Designing a nanobody against a Burkholderiales plasmid stabilization system protein

How does a binder cover a greasy surface while accommodating the charges around it? That is the problem posed by this site on a plasmid stabilization system protein from Burkholderiales, where helices, strands and loops bring leucines and phenylalanines together with acidic and basic side chains.

Target sequence: MKTVFLDPVRQDLQDFRRYVINKFGGTAWKATRDKIADAVADIEASPRKGATPPELVDFRMTGYYEVVSGTNRIIYKVDDDTIYVHLVVDTRSDLEDILARRLFRI

Starting nanobody: EVQLVESGGGLVQPGGSLTLSCAASGFTFSKSWMAWYRQAPGKKRELVAAISPRGKASYMDSVKGRFTISRDNAKNSVYLQMNSLRAEDTAVYYCARFSGSLYGKPSWGQGTLVTVSS

Modelled complex:
């Protein structure tokens, strides 16, 4: 299995990295990055064992899975032997609000 | 067949107001995310505002506090109230419907021209 972070997610993670480093320092970012990497490894080991994100089902978006790692929801699809990460968001975030800001980016 | 028909564009002076409307058909409107985009001449199309099926709205920074997106699920319609219009708001405005994929391209209407000029 291999994992691809989609371009919008890579941009979000770069923005998140800058925020965490500026507010809490480089050690805090390394800890956050390592937790995300561990969650990705778990997904790669059992890709289809992730939960179905109920908000996306309500919006008629099917085929998505999620895993929770600490305060992060990792939302992904599986296509053949590749895992595509579509979102990484805080578990306390209102996903409807996040989607409203993101779905229509050109 | 998905159809999106925009109306309400026109010529307005700076500081003026316009209401854009979009009539939708050919899909389950009440379950769909809707948006307004705009495109000025020589510029790329940009998101102006989006609205969830339940009515949660988001806006680009430059229109916050001036523009309001709303929807009427009974009329299969989405609206953009534009207040305090500026010259930089001049563009063709497009109604858009979410494709069902997080990063898929939306469906577009034909557009309605808004010109803000003295």
């Amino acid at each position: 299995m291999k994992t691809v972070f989609l371009d919008p997610v890579r941009q979000d993670l770069q923005d998140f990295r800058r925020y965490v480093i500026n507010k809490f320092g480089g050690t805090a970012w390394k800890a956050t990055r390592d937790k995300i990497a561990d969650a990705v490894a778990d997904i790669e080991a059992s890709p289809r064992k992730g939960a179905t994100p109920p908000e996306l089902v309500d919006f008629r978006m099917t085929g998505y899975y999620e895993v929770v790692s600490g305060t992060n929801r990792i939302i992904y699809k599986v296509d053949d032997d590749t895992i595509y990460v579509h979102l990484v968001v805080d578990t306390r975030s209102d996903l409807e609000d996040i989607l409203a800001r993101r779905l229509f980016r050109i | 067949e998905v159809q999106l028909v925009e109306s309400g564009g026109g010529l307005v002076q700076p500081g003026g107001s316009l209401t854009l409307s979009c009539a939708a058909s050919g899909f389950t409107f009440s379950k769909s995310w809707m948006a307004w985009y705009r495109q000025a001449p020589g510029k790329k199309r940009e998101l102006v505002a989006a609205i969830s099926p339940r009515g949660k709205a988001s806006y680009m920074d430059s229109v916050k506090g001036r523009f309001t997106i709303s929807r009427d699920n009974a009329k299969n319609s989405v609206y953009l109230q534009m207040n305090s219009l500026r010259a930089e708001d001049t563009a063709v405005y497009y109604c858009a419907r979410f494709s069902g994929s997080l990063y898929g391209k939306p469906s577009w209407g034909q557009g309605t021209l808004v010109t803000v000029s003295s």

Residues are numbered sequentially along each chain, not by an antibody scheme. Every structure and outcome here is a computed view of the interface, not a laboratory measurement. Each round edits the template, meaning the best design so far.

1. Q: What does glutamine in place of Gly100, in CDR3, do? A: It is predicted to impair binding, so the template stays. Glycine only grazes the target's Arg60 and Met61, and with glutamine the nanobody cannot be placed reliably. The loop may need glycine's flexibility or small size.

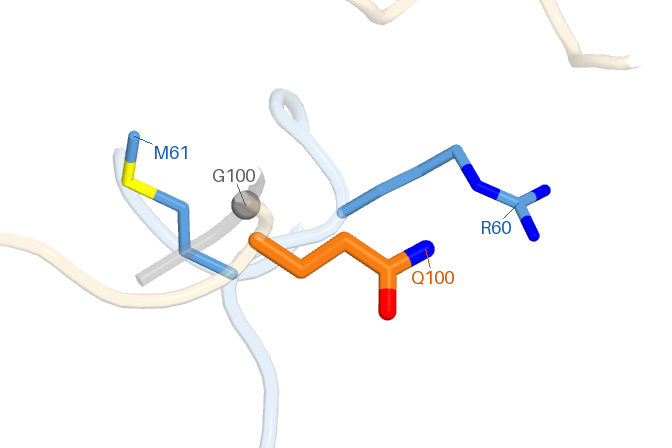
Glutamine in place of Gly100 near target Arg60 and Met61, with the old side chain gray, the new one orange and target residues blue. Here and below, any dashes link polar atoms that lie close in one sampled model; the text goes by what most predictions agree on, which may be fewer bonds.

2. Q: How about tyrosine in place of Lys31, in CDR1, with glutamate in place of Ser101, in CDR3? A: Computed binding goes up, and this becomes the template. Tyrosine lies against target Arg60 as lysine did, but without a positive charge. Serine just brushed target Tyr64, whereas glutamate forms a salt bridge with target Lys77. Relieved repulsion, the new charge pair or both could account for the gain.

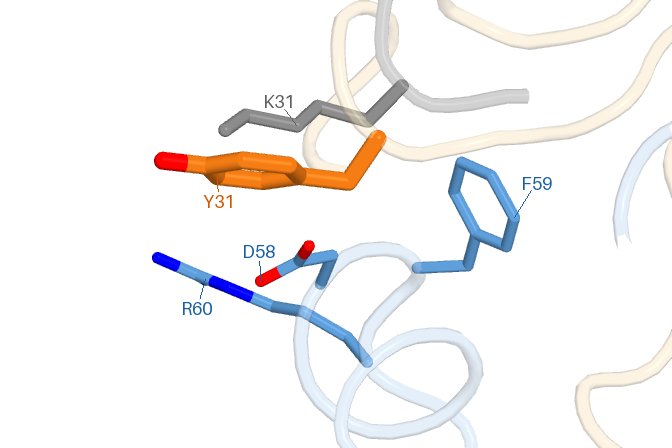
Tyrosine in place of Lys31, with target Asp58, Phe59 and Arg60.

3. Q: What follows from asparagine in place of Phe98, in CDR3? A: The design ranks better and is the new template. Phenylalanine touched the target's Met61, Leu103 and Phe104, while asparagine keeps only Phe104. Elsewhere, binder Ser58 comes to rest on target Ala100. The contacts offer no clear explanation, though a smaller side chain may let the nanobody seat more comfortably.

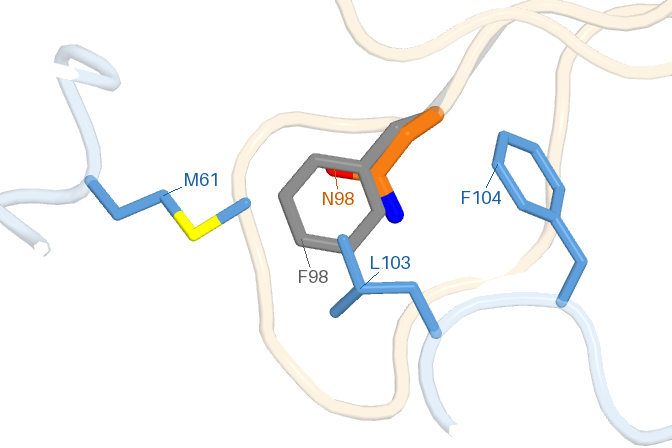
Asparagine in place of Phe98, with target Met61, Leu103 and Phe104.

4. Q: And tyrosine in place of Asn98? A: Computed binding goes down, so asparagine stays. The ring reaches target Leu103 as well as Phe104, but binder Arg54 loses its salt bridge to target Glu96, and binder Ser58 its hydrogen bond to the backbone of target Ala100. Bulk here seems to disturb CDR2.

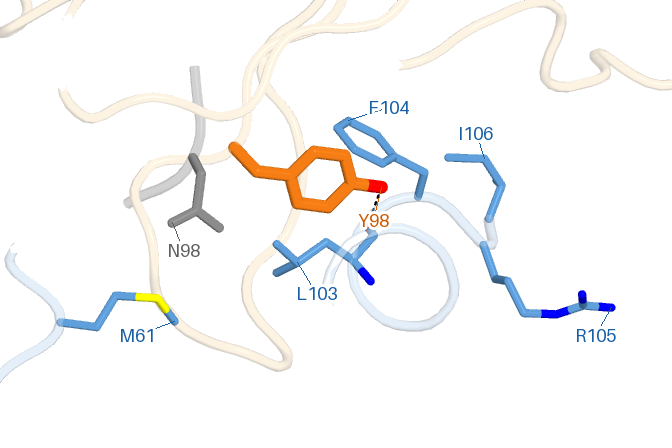
Tyrosine in place of Asn98, with target Met61 and Leu103 through Ile106.

5. Q: How does isoleucine in place of Ser58, in CDR2, fare? A: It ranks about the same and is not kept. Serine's hydrogen bond to the backbone of target Ala100 goes, while isoleucine leans on both Ala100 and neighboring Arg101. The added packing may offset the lost bond.

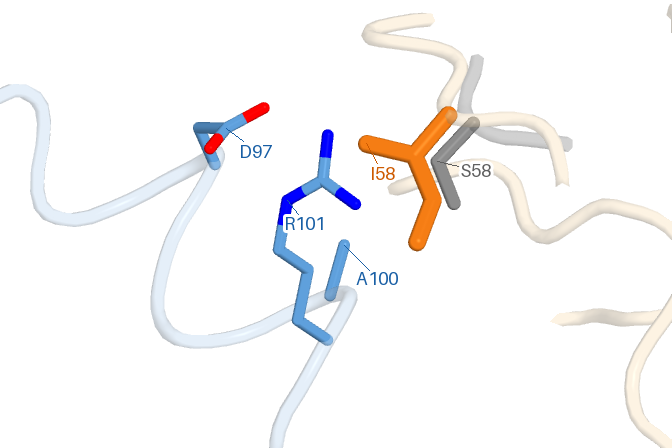
Isoleucine in place of Ser58, with target Asp97, Ala100 and Arg101.

6. Q: What happens with tyrosine in place of Ala35, in CDR1? A: The edit ranks worse and is dropped. Alanine sits against target Phe104, but tyrosine meets target Leu103 instead. Binder Trp33 loses touch with Phe104, and binder Tyr37 no longer hydrogen-bonds to that residue's backbone. Alanine probably leaves room that the target's ring needs.

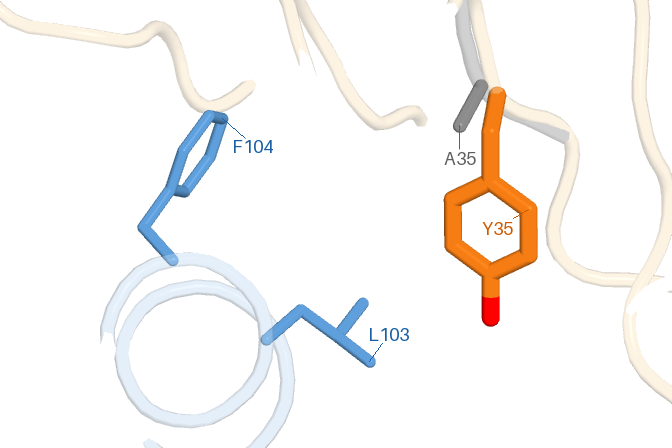
Tyrosine in place of Ala35, with target Leu103 and Phe104.

7. Q: What of glutamine in place of Tyr31, with glutamate in place of Ala96, in CDR3? A: Computed binding falls sharply, and neither is kept. Glutamine still touches target Arg60 but lacks tyrosine's hydrogen bond to it. Glutamate presses on target Phe104, which alanine hardly reached, and the salt bridge from binder Glu101 to target Lys77 disappears. Burying a charge against a nonpolar ring is plausibly costly, but the two effects cannot be separated.

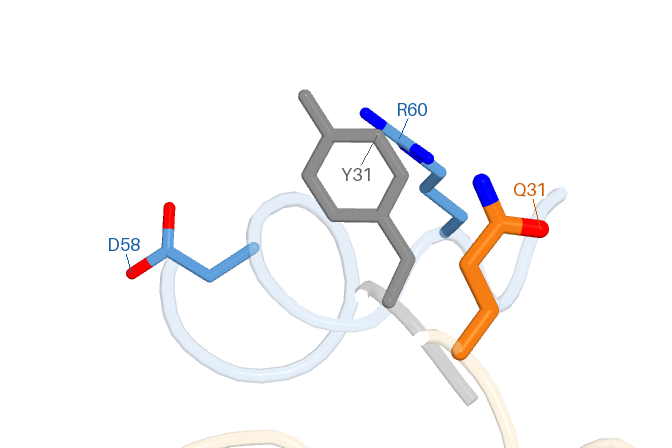
Glutamine in place of Tyr31, with target Asp58 and Arg60.

8. Q: What does arginine in place of Ser52, in CDR2, do? A: It is predicted to impair binding, and serine stays. Arginine trades serine's hydrogen bond to target Glu96 for salt bridges with target Glu96 and Asp97. However, binder Lys56 loses contact with both, along with its salt bridge to target Asp94. The long cation appears to displace a neighbor already serving this acidic patch.

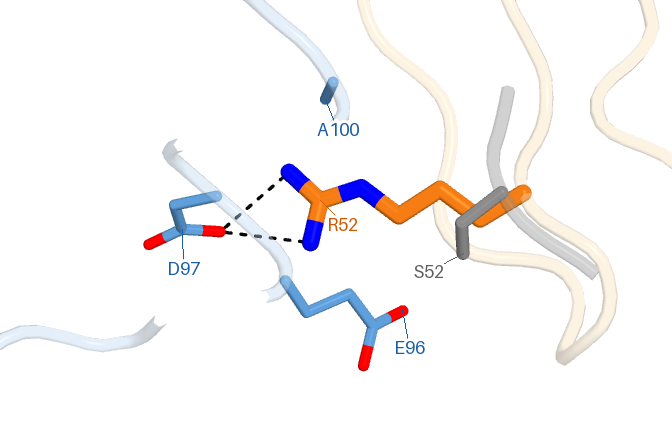
Arginine in place of Ser52, with target Glu96, Asp97 and Ala100.

9. Q: How about glutamate in place of Ser58, with alanine in place of Leu102, in CDR3? A: The pair ranks far worse and is discarded. Glutamate bridges to target Arg101, but sits near the like charge of target Asp97 and gives up serine's hydrogen bond. Leucine nestled among the target's Tyr64, His86, Leu87, Leu99 and Leu103, a surface that alanine scarcely reaches. Lost hydrophobic packing is a likely cost, though either edit may contribute.

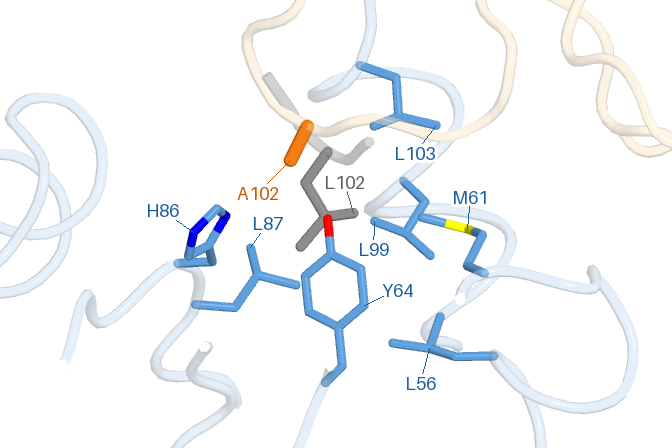
Alanine in place of Leu102, with target residues including Tyr64, His86, Leu87, Leu99 and Leu103.

10. Q: What follows from methionine in place of Trp33, in CDR1, with lysine in place of Ser52? A: Computed binding drops steeply, leaving the template unchanged. Tryptophan spanned a broad target patch including Phe59, Leu99 and Phe104, and serine hydrogen-bonded to target Glu96. The variant has no dependable pose, so there are no new contacts to show which edit matters.

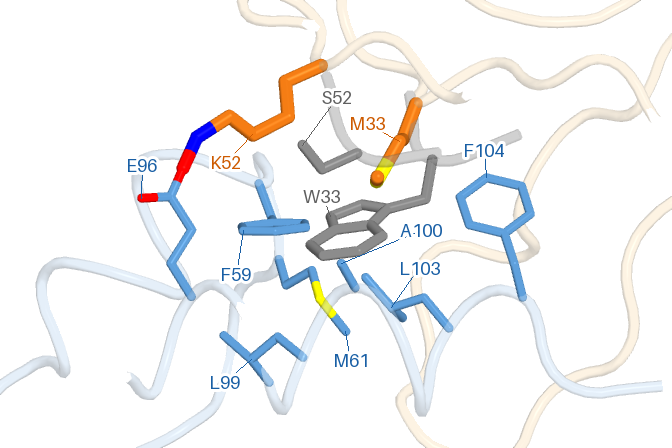
Methionine in place of Trp33 and lysine in place of Ser52, with target residues including Phe59, Glu96 and Phe104.

11. Q: How does lysine in place of Leu102 fare? A: It ranks worse, and leucine stays. Leucine's packing and its backbone hydrogen bond to target Tyr64 are gone, and lysine merely skims target Leu103. This largely nonpolar hollow probably offers little to repay stripping water from a charged amine.

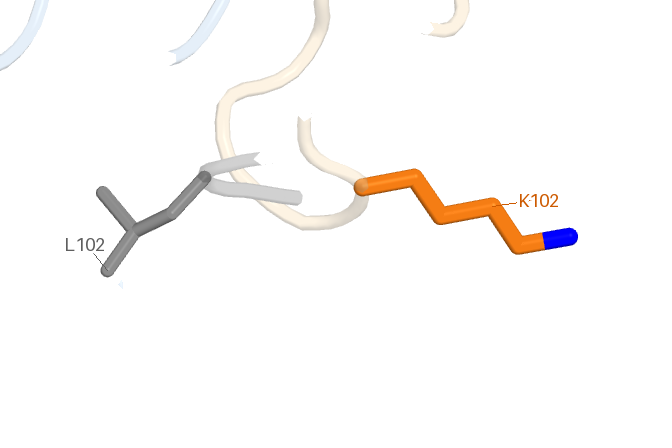
Lysine in place of Leu102, with the old binder laid onto the new pose.

12. Q: What happens with phenylalanine in place of Trp33? A: It is predicted to improve binding greatly and enters the template. Phenylalanine keeps the target's Phe59, Met61, Leu99, Ala100, Leu103 and Phe104, shedding only Glu96, which gains a backbone hydrogen bond from binder Arg54. The smaller ring may cover the greasy patch without crowding its acidic edge.

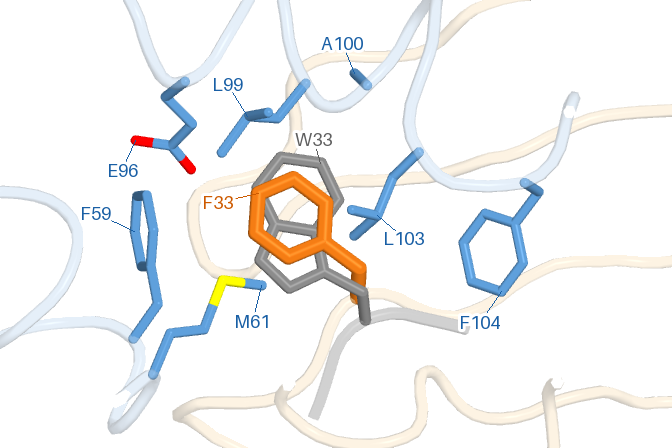
Phenylalanine in place of Trp33, with target residues including Phe59, Glu96, Leu99 and Phe104.

13. Q: What of glycine in place of Tyr59, in CDR2, with asparagine in place of Leu102? A: The design ranks far worse and is set aside. Neither new residue holds a steady target contact, and the pose shifts. Tyrosine only grazed target Arg105, whereas leucine lay against the target's Leu56, Tyr64, His86, Leu87 and Leu99. Losing leucine is the likelier cause, in line with round 11, although glycine could also loosen CDR2.

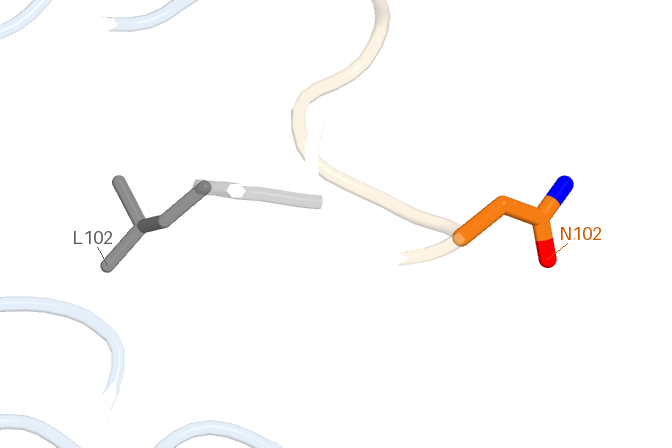
Asparagine in place of Leu102, with the old binder superimposed on the new pose.

14. Q: What does methionine in place of Asn98 do? A: Computed binding goes down, and asparagine remains. Both side chains touch target Leu103 and Phe104, so the contacts do not explain the loss. Taken with phenylalanine and tyrosine, the result suggests a preference for something compact and polar.

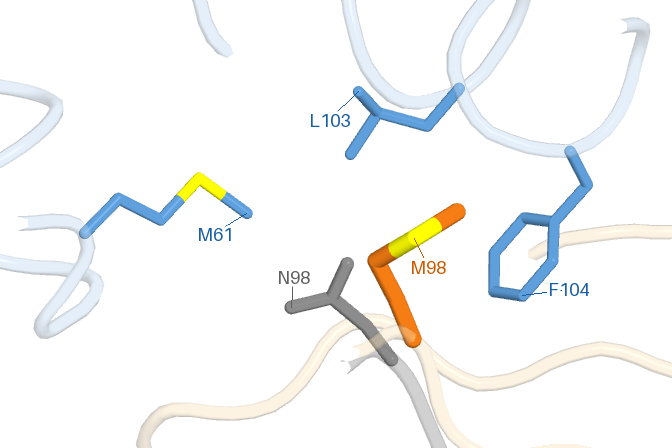
Methionine in place of Asn98, with target Met61, Leu103 and Phe104.

15. Q: How about phenylalanine in place of Met34, in CDR1? A: Predicted binding is essentially unchanged, and the template stands. Either residue makes only glancing contact with target Phe104, so this side chain probably contributes little to the interface.

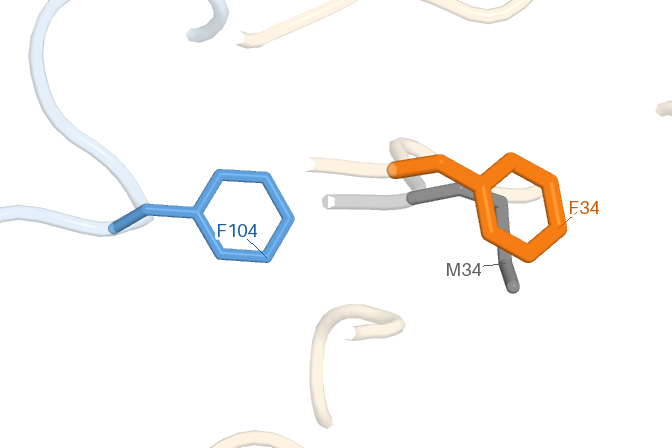
Phenylalanine in place of Met34, with target Phe104.

16. Q: And valine in place of Met34, with arginine in place of Ala50, in CDR2? A: Together they are predicted to impair binding, and both are dropped. Valine stays as peripheral as methionine. Alanine touched only target Phe104; arginine also reaches target Ala100 and Arg101 and hydrogen-bonds to the Phe104 backbone, while binder Tyr37 loses its own bond there. Arginine may intrude on an existing fit, though an effect of valine cannot be excluded.

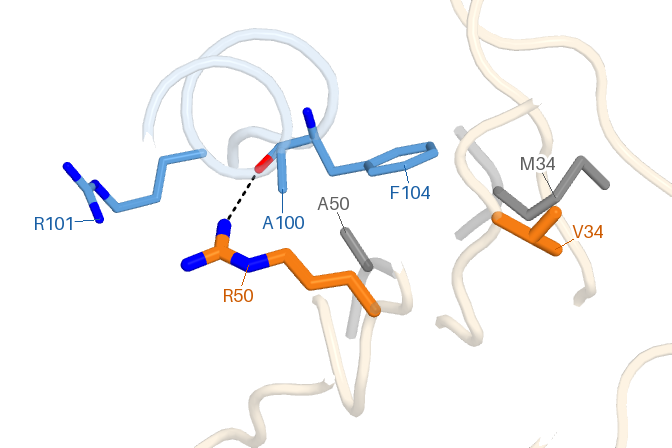
Arginine in place of Ala50 and valine in place of Met34, with target Ala100, Arg101 and Phe104.

17. Q: What follows from leucine in place of Tyr103, in CDR3? A: Computed binding holds about level, and tyrosine is retained. Tyrosine touches the target's Leu6, Pro8, His86 and Ile106 and hydrogen-bonds to the His86 backbone. Leucine keeps only Ile106, which suggests that the other contacts are worth less than they look.

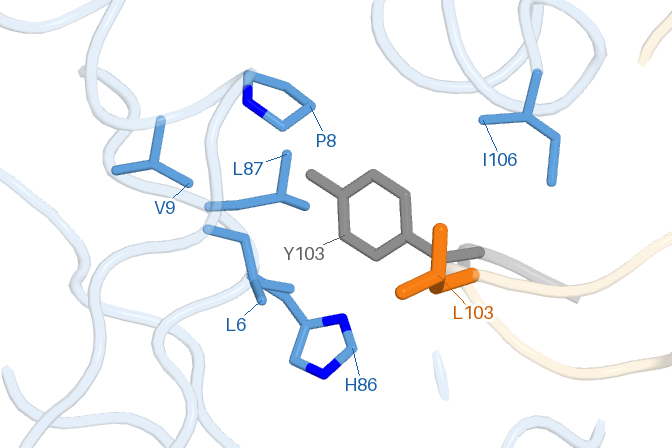
Leucine in place of Tyr103, with target residues including Leu6, Pro8, His86 and Ile106.

18. Q: How does isoleucine in place of Ser58 fare with glutamate in place of Asn98? A: The pair ranks worse and is not adopted. Isoleucine again swaps a hydrogen bond to target Ala100 for packing, while glutamate, like asparagine, rests on target Leu103 and Phe104. Since isoleucine alone made little difference on an earlier template, the charge beside these nonpolar residues is the likelier problem.

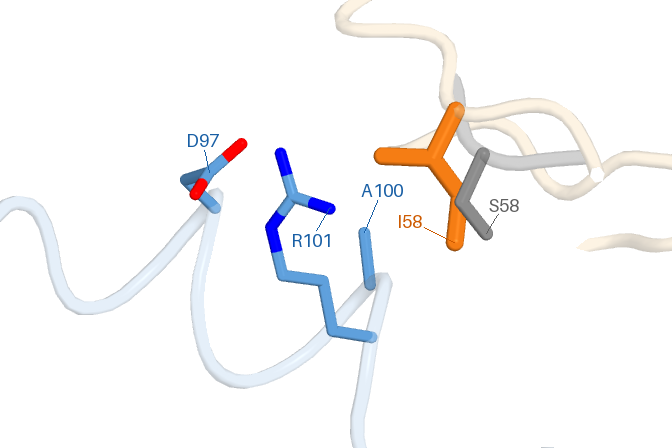
Isoleucine in place of Ser58, with target Asp97, Ala100 and Arg101.

The best design is the template from round 12. It carries Tyr31, Phe33, Asn98 and Glu101, ranks far better than the starting nanobody, and has a confidently predicted interface.

Final sequence: EVQLVESGGGLVQPGGSLTLSCAASGFTFSYSFMAWYRQAPGKKRELVAAISPRGKASYMDSVKGRFTISRDNAKNSVYLQMNSLRAEDTAVYYCARNSGELYGKPSWGQGTLVTVSS

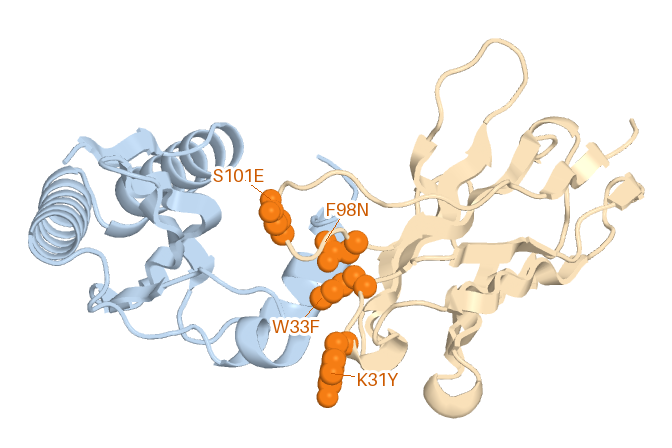
The whole final complex, with the target pale blue, the binder pale orange and side chains that differ from the start as orange spheres.

What does this target want from a binder? The predictions favor well-fitted hydrophobic side chains at two binder positions: phenylalanine at 33, over the target patch formed by Phe59, Met61, Leu99, Leu103 and Phe104, and leucine at 102, against target Tyr64, His86 and Leu87. Around target Phe104 they favor leaving room, with the binder's small Ala35, Ala50 and Ala96, its compact, neutral Asn98, and its Tyr37 bonding to the target's backbone.

At the charged rim, the favored binder keeps Ser52, Arg54 and Lys56 facing the target's Asp58, Asp94 and Glu96. Binder Tyr31, beside target Arg60, and binder Glu101 are supported only as a pair, and the salt bridge to target Lys77 is not among the final contacts. Binder positions 34, 58 and 103 each tolerate a hydrophobic replacement without gain. The predictions argue against bulk at binder positions 35 and 98, a long cation at 52, glutamine at 100, short or polar replacements for Leu102 and, more tentatively, any charge pressed against target Phe104.